# A minibinder at the surface of a PRELI/MSF1 domain

The target is a PRELI/MSF1 domain-containing protein from Ophiocordycipitaceae: MKVFSNSVTFDYSWDEVSTANWRKYGPWNNKSEHVVAVDTLSRAVDPATGILRTERLITCKQSAPEWLKTIMGNSRDVSHVYEASYVDPASKTVTMVSQNLTWSNLVNVQEEVVYKPFGDGQTQFIQSARVTALCGGWQRIKNSIEDTIVTRFKENALTGREGFERVLEMSRKVFAEEKARQRAQVL

The starting design is a 64-residue minibinder: MTVKELVELIKRKKITISEEDFETAVRLVEKNPGIDEEEALVILAALAMFFFMYYDKNGNYIGH

Co-folded model of the target and the binder:
């Protein structure tokens, strides 16, 4: 098992981030075209803590080459990712935990993303990924596979947030337009 | 297995991978000469799986 972690600060408030998170897989995200379905499996507020827990199944289009399908012993047109999110208004924290369901018996990637307040009007983004190669007969190469995947996560971590940053930008614009319209109506 | 055997395996199975993945597989085989054909296929599949899960057909990172 190998772990990657990264942290960056956004110039968006926690309120903006928590609101935009609902639209993460929506049309404003130009990096989500591979996502063909998002199914909400459960959504509930814990009455003792006020924490909103949402479980989602994300279905992605997958066009794997024939050699890979042959090696895996099946034909898969889609892949599945499980996501659990936690919105805690008391601590101003949004946590998202995800893992691949498709091919998880070969490699499991567990990702955790935390958004929390940082100074005035800013949010800290904390990302970590846990990579585990699960091939029993391939123990001697597990570390090398995990190292390669973690290295690729590190190299691509900053670009992977472009889609969500686009959603944040659009959400801020829409809120500013709505606020201006409301003020114009209070004549 | 040798690097020559790895190249022959890739050609025979018509394996398509990036230059980076090929170089990674070569390094793994050089450091672990006892790898057999089945193990090499698993290495290549694991690397390719990550690519197809996290990159689009144009090579852009798409994340989850």
């Amino acid at each position: 098992m190998k772990v990657f972690s990264n942290s960056v600060t956004f110039d968006y408030s926690w309120d903006e981030v928590s609101t935009a998170n609902w639209r993460k897989y929506g049309p404003w995200n130009n990096k989500s075209e591979h996502v063909v379905a998002v199914d909400t499996l459960s959504r509930a507020v814990d009455p003792a803590t006020g924490i909103l827990r949402t479980e989602r199944l994300i279905t992605c289009k997958q066009s794997a080459p024939e050699w890979l399908k042959t090696i895996m012993g099946n034909s898969r047109d889609v892949s599945h990712v499980y996501e659990a999110s936690y919105v805690d208004p008391a601590s101003k924290t949004v946590t998202m935990v995800s893992q691949n369901l498709t091919w998880s018996n070969l490699v499991n990637v567990q990702e955790e993303v935390v958004y929390k307040p940082f100074g005035d009007g800013q949010t800290q983004f904390i990302q970590s990924a846990r990579v585990t190669a699960l091939c029993g007969g391939w123990q001697r190469i597990k570390n090398s596979i995990e190292d390669t995947i973690v290295t690729r996560f590190k190299e691509n971590a900053l670009t992977g947030r472009e889609g969500f940053e686009r959603v944040l930008e659009m959400s801020r614009k829409v809120f500013a337009e709505e606020k201006a319209r409301q003020r114009a109506q209070v004549l | 297995m040798t690097v020559k055997e790895l190249v022959e395996l890739i050609k025979r199975k018509k394996i398509t991978i990036s230059e980076e993945d090929f170089e990674t597989a070569v390094r793994l085989v050089e450091k672990n000469p006892g790898i057999d054909e089945e193990e090499a296929l698993v290495i290549l599949a694991a690397l390719a799986m990550f690519f197809f899960m996290y990159y689009d057909k144009n090579g852009n990172y798409i994340g989850h």

The binder's third helix lies against a largely hydrophobic site, between the target's W67, L68 and I71 and a target helix bearing I141, T148, R152 and F153. Its second helix also meets that target helix, and its tail reaches the target's N156.

All structures and outcomes here come from computer prediction, with nothing measured in a laboratory. Each trial mutates the reference, the best design so far.

## The rim and the W67 patch

Trial 1 combines E39Y, in helix 3 beside the target's W138, with Y61N, in the tail against the target's N156. If both are made, predicted binding is comparable, and the reference stays. Y39 hydrogen-bonds to the target's G136 backbone and N61 to its N156 backbone, perhaps just offsetting what is given up.

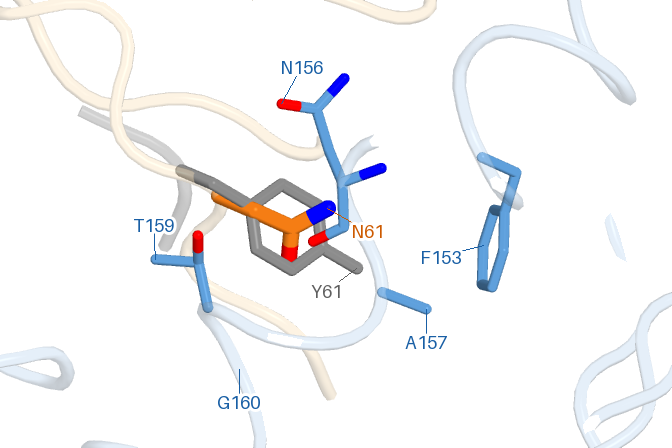
Y61N near the target's N156 and T159, with the old side chain gray, the new one orange and target residues blue. Throughout, dashed lines are the polar contacts of just the one model drawn; the description keeps to bonds found in a majority of the models.

Trial 2 makes L44N, where helix 3 meets the target's W67, and Y61F, beside the target's N156. Introducing them lowers predicted affinity. The model cannot place this variant reliably. A polar amide probably suits the tryptophan poorly, though the lost tyrosine hydroxyl may also matter.

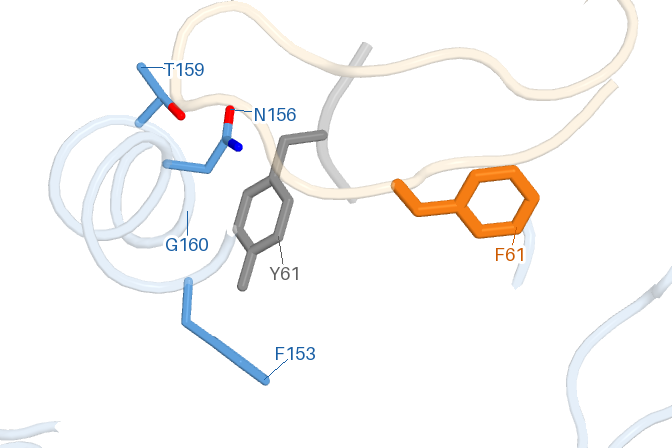
Y61F overlaid on the reference pose, near the target's N156 and T159.

Trial 3 makes only I15H, at a loop residue resting on the target's W67. The call is that predicted binding is down. The pose is uncertain, but histidine plausibly covers the indole ring less well than nonpolar isoleucine.

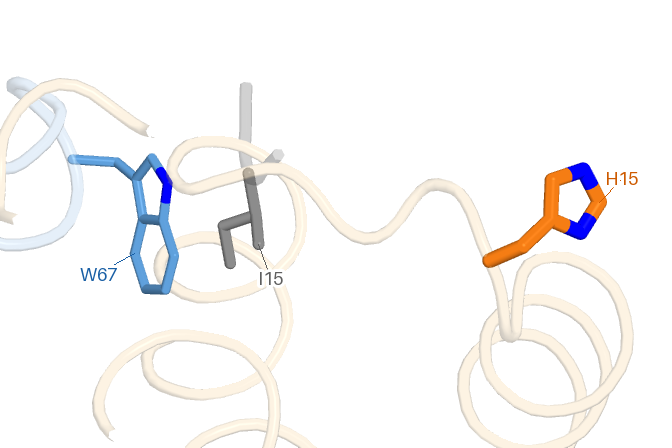
I15H overlaid on the reference pose, beside the target's W67.

Trial 4 combines L28P in helix 2 with L41K, A48V and M49H in helix 3. The old residues touch the target's S144, I71, W67 and W103/L106/V107, respectively. Swapping these in is expected to leave a weaker binder. No dependable pose emerges; a helix-breaking proline and polar groups at hydrophobic contacts are all suspects.

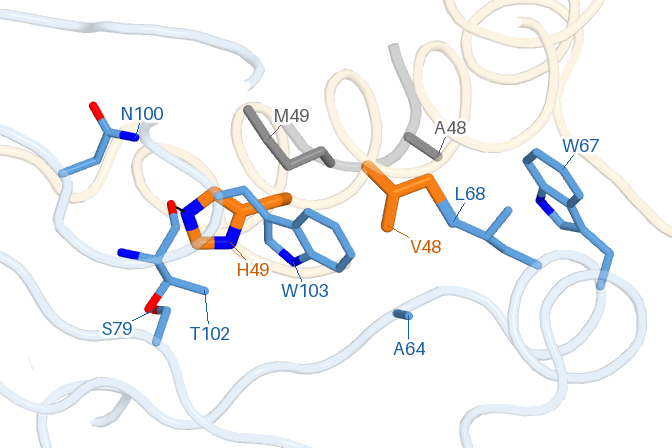
M49H and A48V, with the target's W67, L68 and W103.

Trial 5 pairs D36G, in a loop without lasting target contact, with L44F, against the target's W67. With both made, binding is likely to be comparable, so the starting design remains the reference. F44 still meets W67, suggesting room for another large hydrophobe.

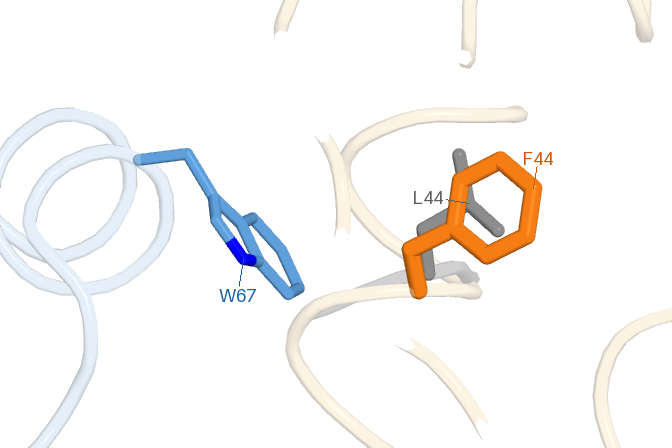
L44F beside the target's W67.

## The charged helix and the W103 patch

Trial 6 makes E20R and E39Q. In helix 2, E20 forms a salt bridge with the target's R152 but sits near its E155; E39 touches the target's W138. Introducing the pair raises predicted affinity, and the variant becomes the reference. R20 now bridges to E155 and lies along R152 despite their like charges, while Q39 hydrogen-bonds to the target's G136 backbone. Either change could be responsible.

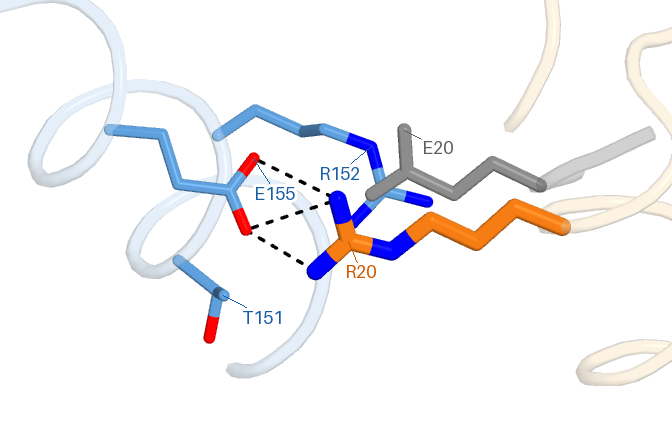
E20R with the target's R152 and E155.

Trial 7 combines V7E, in helix 1 with no persistent target contact, and F52L in helix 3. F52 touches the target's A64, P65, L68 and W103, and makes a backbone hydrogen bond with its Q62. Predicted binding is up, and both are kept. L52 touches Q62, A64 and W103, and the binder's T24 gains a hydrogen bond to the target's R152. The smaller side chain may let the binder settle better, although V7E could contribute indirectly.

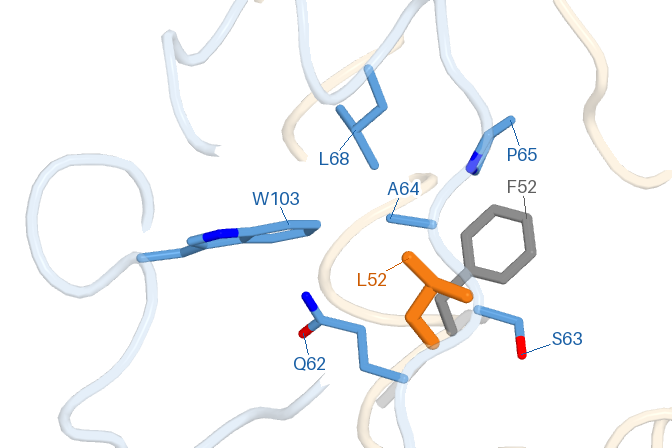
F52L among the target's Q62, A64, P65 and W103.

Trial 8 makes only N32Y. This loop asparagine hydrogen-bonds to the target's R140 and also touches its I141. Swapping in tyrosine gives a binder predicted to be stronger, the new reference. Y32 simply lies against R140, and the contacts do not clearly explain the gain.

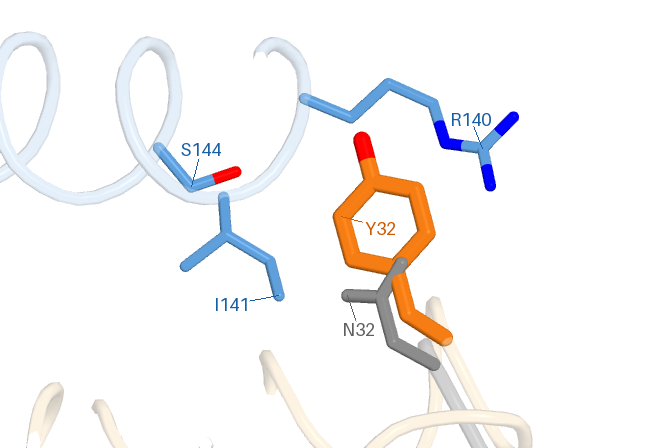
N32Y near the target's R140 and I141.

Trial 9 makes L28I, against the target's S144, and Y32D, against its R140. With both made, binding is likely to be better, and they carry forward. I28 keeps its contact, D32 forms a salt bridge with R140, and the binder's E38 and V42 reach the target's W138. Charge pairing is a plausible reason, but is not isolated.

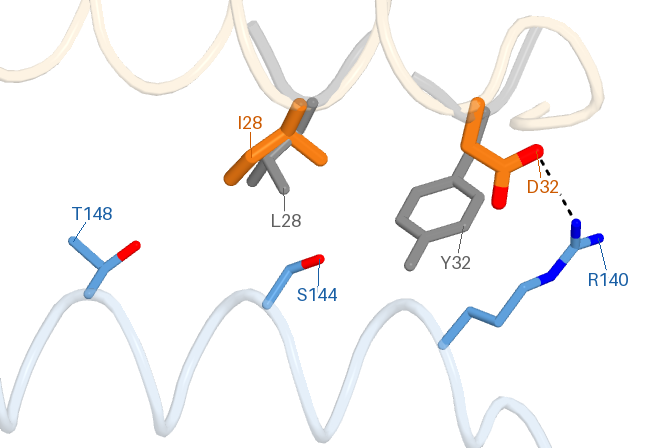
Y32D and L28I with the target's R140 and S144.

## The center of the site

Trial 10 makes A45I and M49E in helix 3. A45 only grazes the target's W67, L68 and neighbors, while M49 touches its W103 and V107. Introducing them sharply lowers predicted affinity. I45 contacts the target's W67, L68 and M72, and E49 hydrogen-bonds to its Q62, but the binder's I17 and L44 lose W67. Added bulk may wedge the surfaces apart, and burying a carboxylate is probably costly.

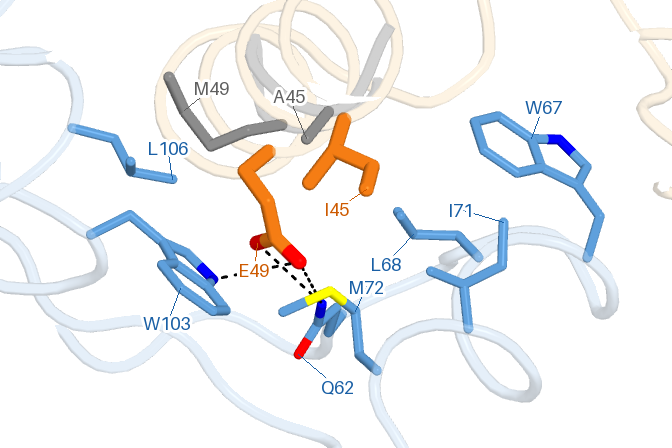
M49E and A45I with the target's Q62, W67, L68 and W103.

Trial 11 pairs L44A, at the target's W67, with L52F, at its Q62 and A64. The call is that predicted binding is far down. A44 still touches W67 and F52 regains the target's P65 and L68, but the binder's T16 and T24 lose hydrogen bonds to the target's W67 and R152. Alanine may cover too little, or phenylalanine may shift the binder.

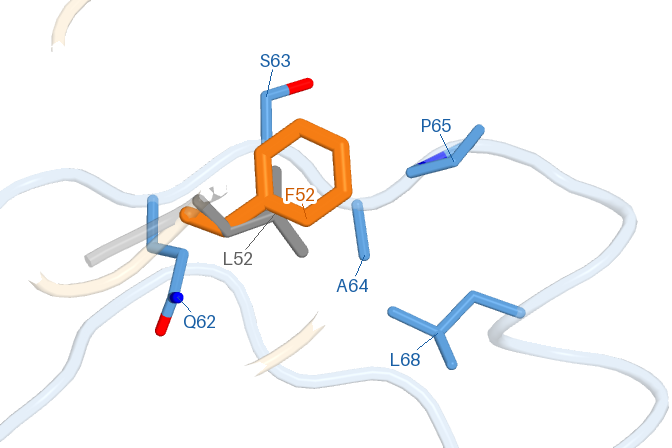
L52F beside the target's Q62, A64, P65 and L68.

Trial 12 makes R20A and L52E. R20 bridges to the target's E155, and L52 touches its Q62 and A64. Swapping these in is expected to leave a much weaker binder. The model finds no trustworthy arrangement. Losing the salt bridge and putting charge at a hydrophobic contact could each hurt.

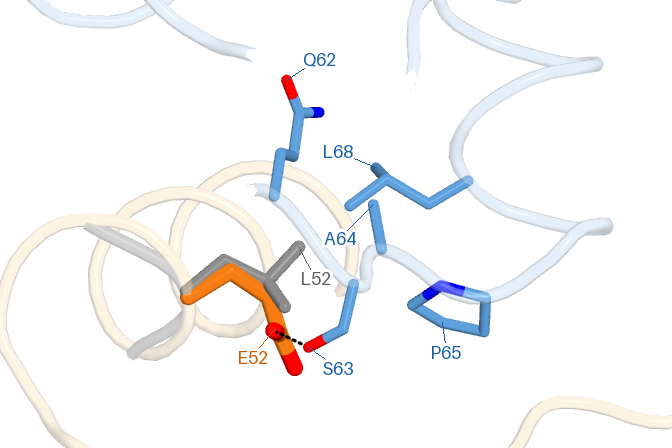
L52E near the target's Q62, A64 and P65.

## The tail and the R140 edge

Trial 13 combines D32L, E38D, K57E and H64F. D32 bridges to the target's R140, E38 touches its W138, K57 has no regular partner, and H64 skims its S98 and E111. If all are made, binding is likely to be better, and this becomes the reference. L32 touches the target's W138, R140 and I141, and F64 meets its W28, while D38 and E57 make no lasting contact. Added hydrophobic contact may outweigh the lost salt bridge, though no single mutation can be credited.

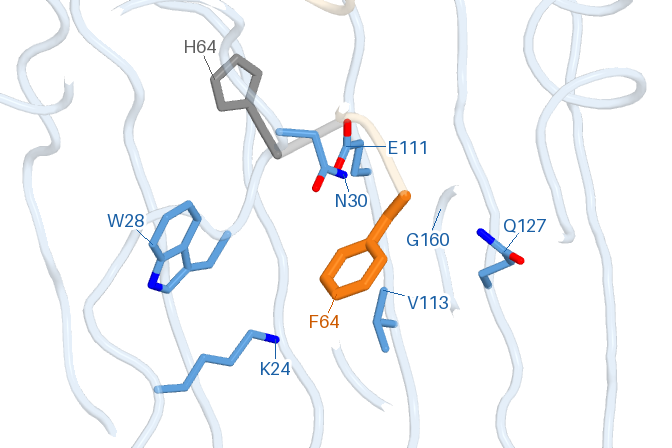
H64F near the target's W28 and E111, with the old binder overlaid on the new pose.

Trial 14 makes Y54F and Y55L, where helix 3 gives way to the tail. Y54 hydrogen-bonds to the target's E111 and touches its F153; Y55 hydrogen-bonds to its N156. Introducing the pair greatly lowers predicted affinity. F54 instead meets the target's V109, and L55 hardly reaches N156. Losing both hydrogen bonds is the likely cause.

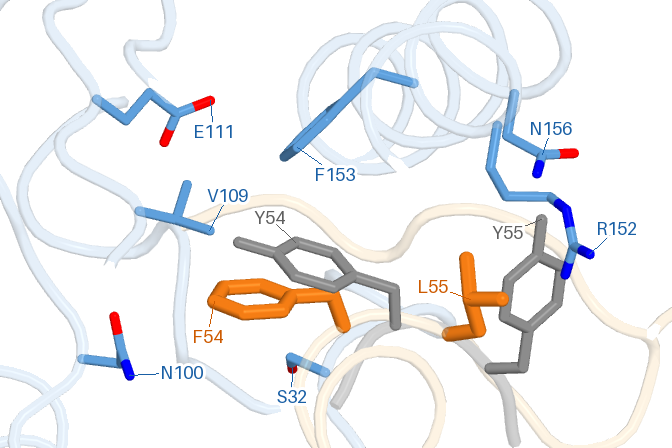
Y54F and Y55L with the target's V109, E111, F153 and N156.

Trial 15 makes L32R, at the target's W138, R140 and I141, and L41V, at its I71. Predicted binding is far down. R32 hydrogen-bonds to the target's S144 and stays beside R140, but leaves W138 and I141. V41 keeps I71, while the binder's L44 loses the target's W67. Charge repulsion and thinner hydrophobic packing may both contribute.

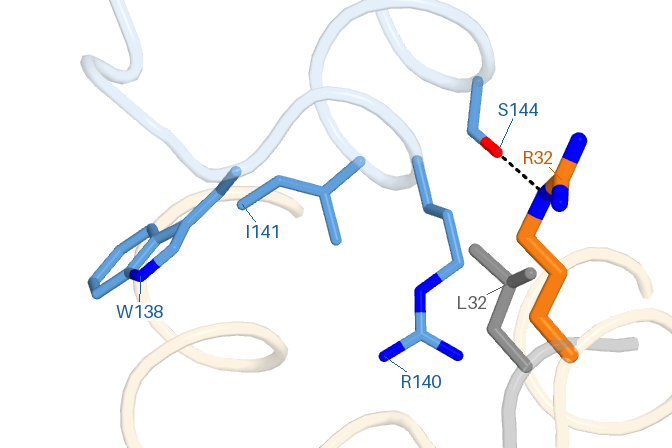
L32R with the target's W138, R140, I141 and S144.

Trial 16 combines R20N, A45P, L52M and Y61K. On the target, R20 bridges to E155, A45 brushes W67 and its neighbors, L52 touches A64 and W103, and Y61 touches N156, T159 and G160. Swapping these in is expected to leave a far weaker binder. The pose is unreliable. Proline within helix 3 is an obvious hazard, but the four effects cannot be separated.

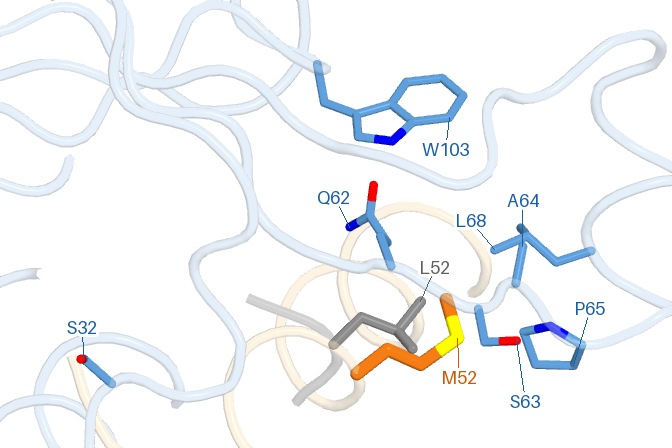
L52M near the target's Q62, A64 and W103.

## The whole interface

The best design comes from trial 13 and carries V7E, E20R, L28I, N32L, E38D, E39Q, F52L, K57E and H64F. Its interface is confidently modelled, and its predicted binding is far better than the starting design's.

Its sequence is: MTVKELEELIKRKKITISERDFETAVRIVEKLPGIDEDQALVILAALAMFFLMYYDENGNYIGF

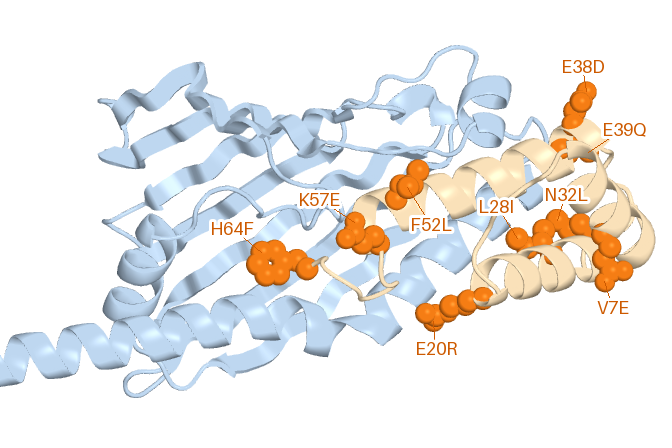
The final complex, with the target pale blue, the binder pale orange and side chains that differ from the start as orange spheres.

The predictions favor an unbroken hydrophobic helix 3, with the binder's L41, M49, F50 and L52 meeting the target's I71, V107, F153 and W103, respectively. The target's W67 is best covered by nonpolar side chains: isoleucine at binder position 15, and leucine or phenylalanine at 44, with position 45 kept small.

Around that core, the favored binder has R20 and D21 opposite the target's E155 and R152, and tyrosines at 54 and 55 to hydrogen-bond with the target's E111 and N156. Binder position 32 accepts varied side chains, with leucine in the best design, and F64 adds contact with the target's W28.

Most mutations were tested in groups, so these preferences are inferences. With that caution, the predictions argue against helical prolines, polar or charged groups in the hydrophobic center, a positive charge at binder position 32, and removing both tyrosine hydroxyls at 54 and 55.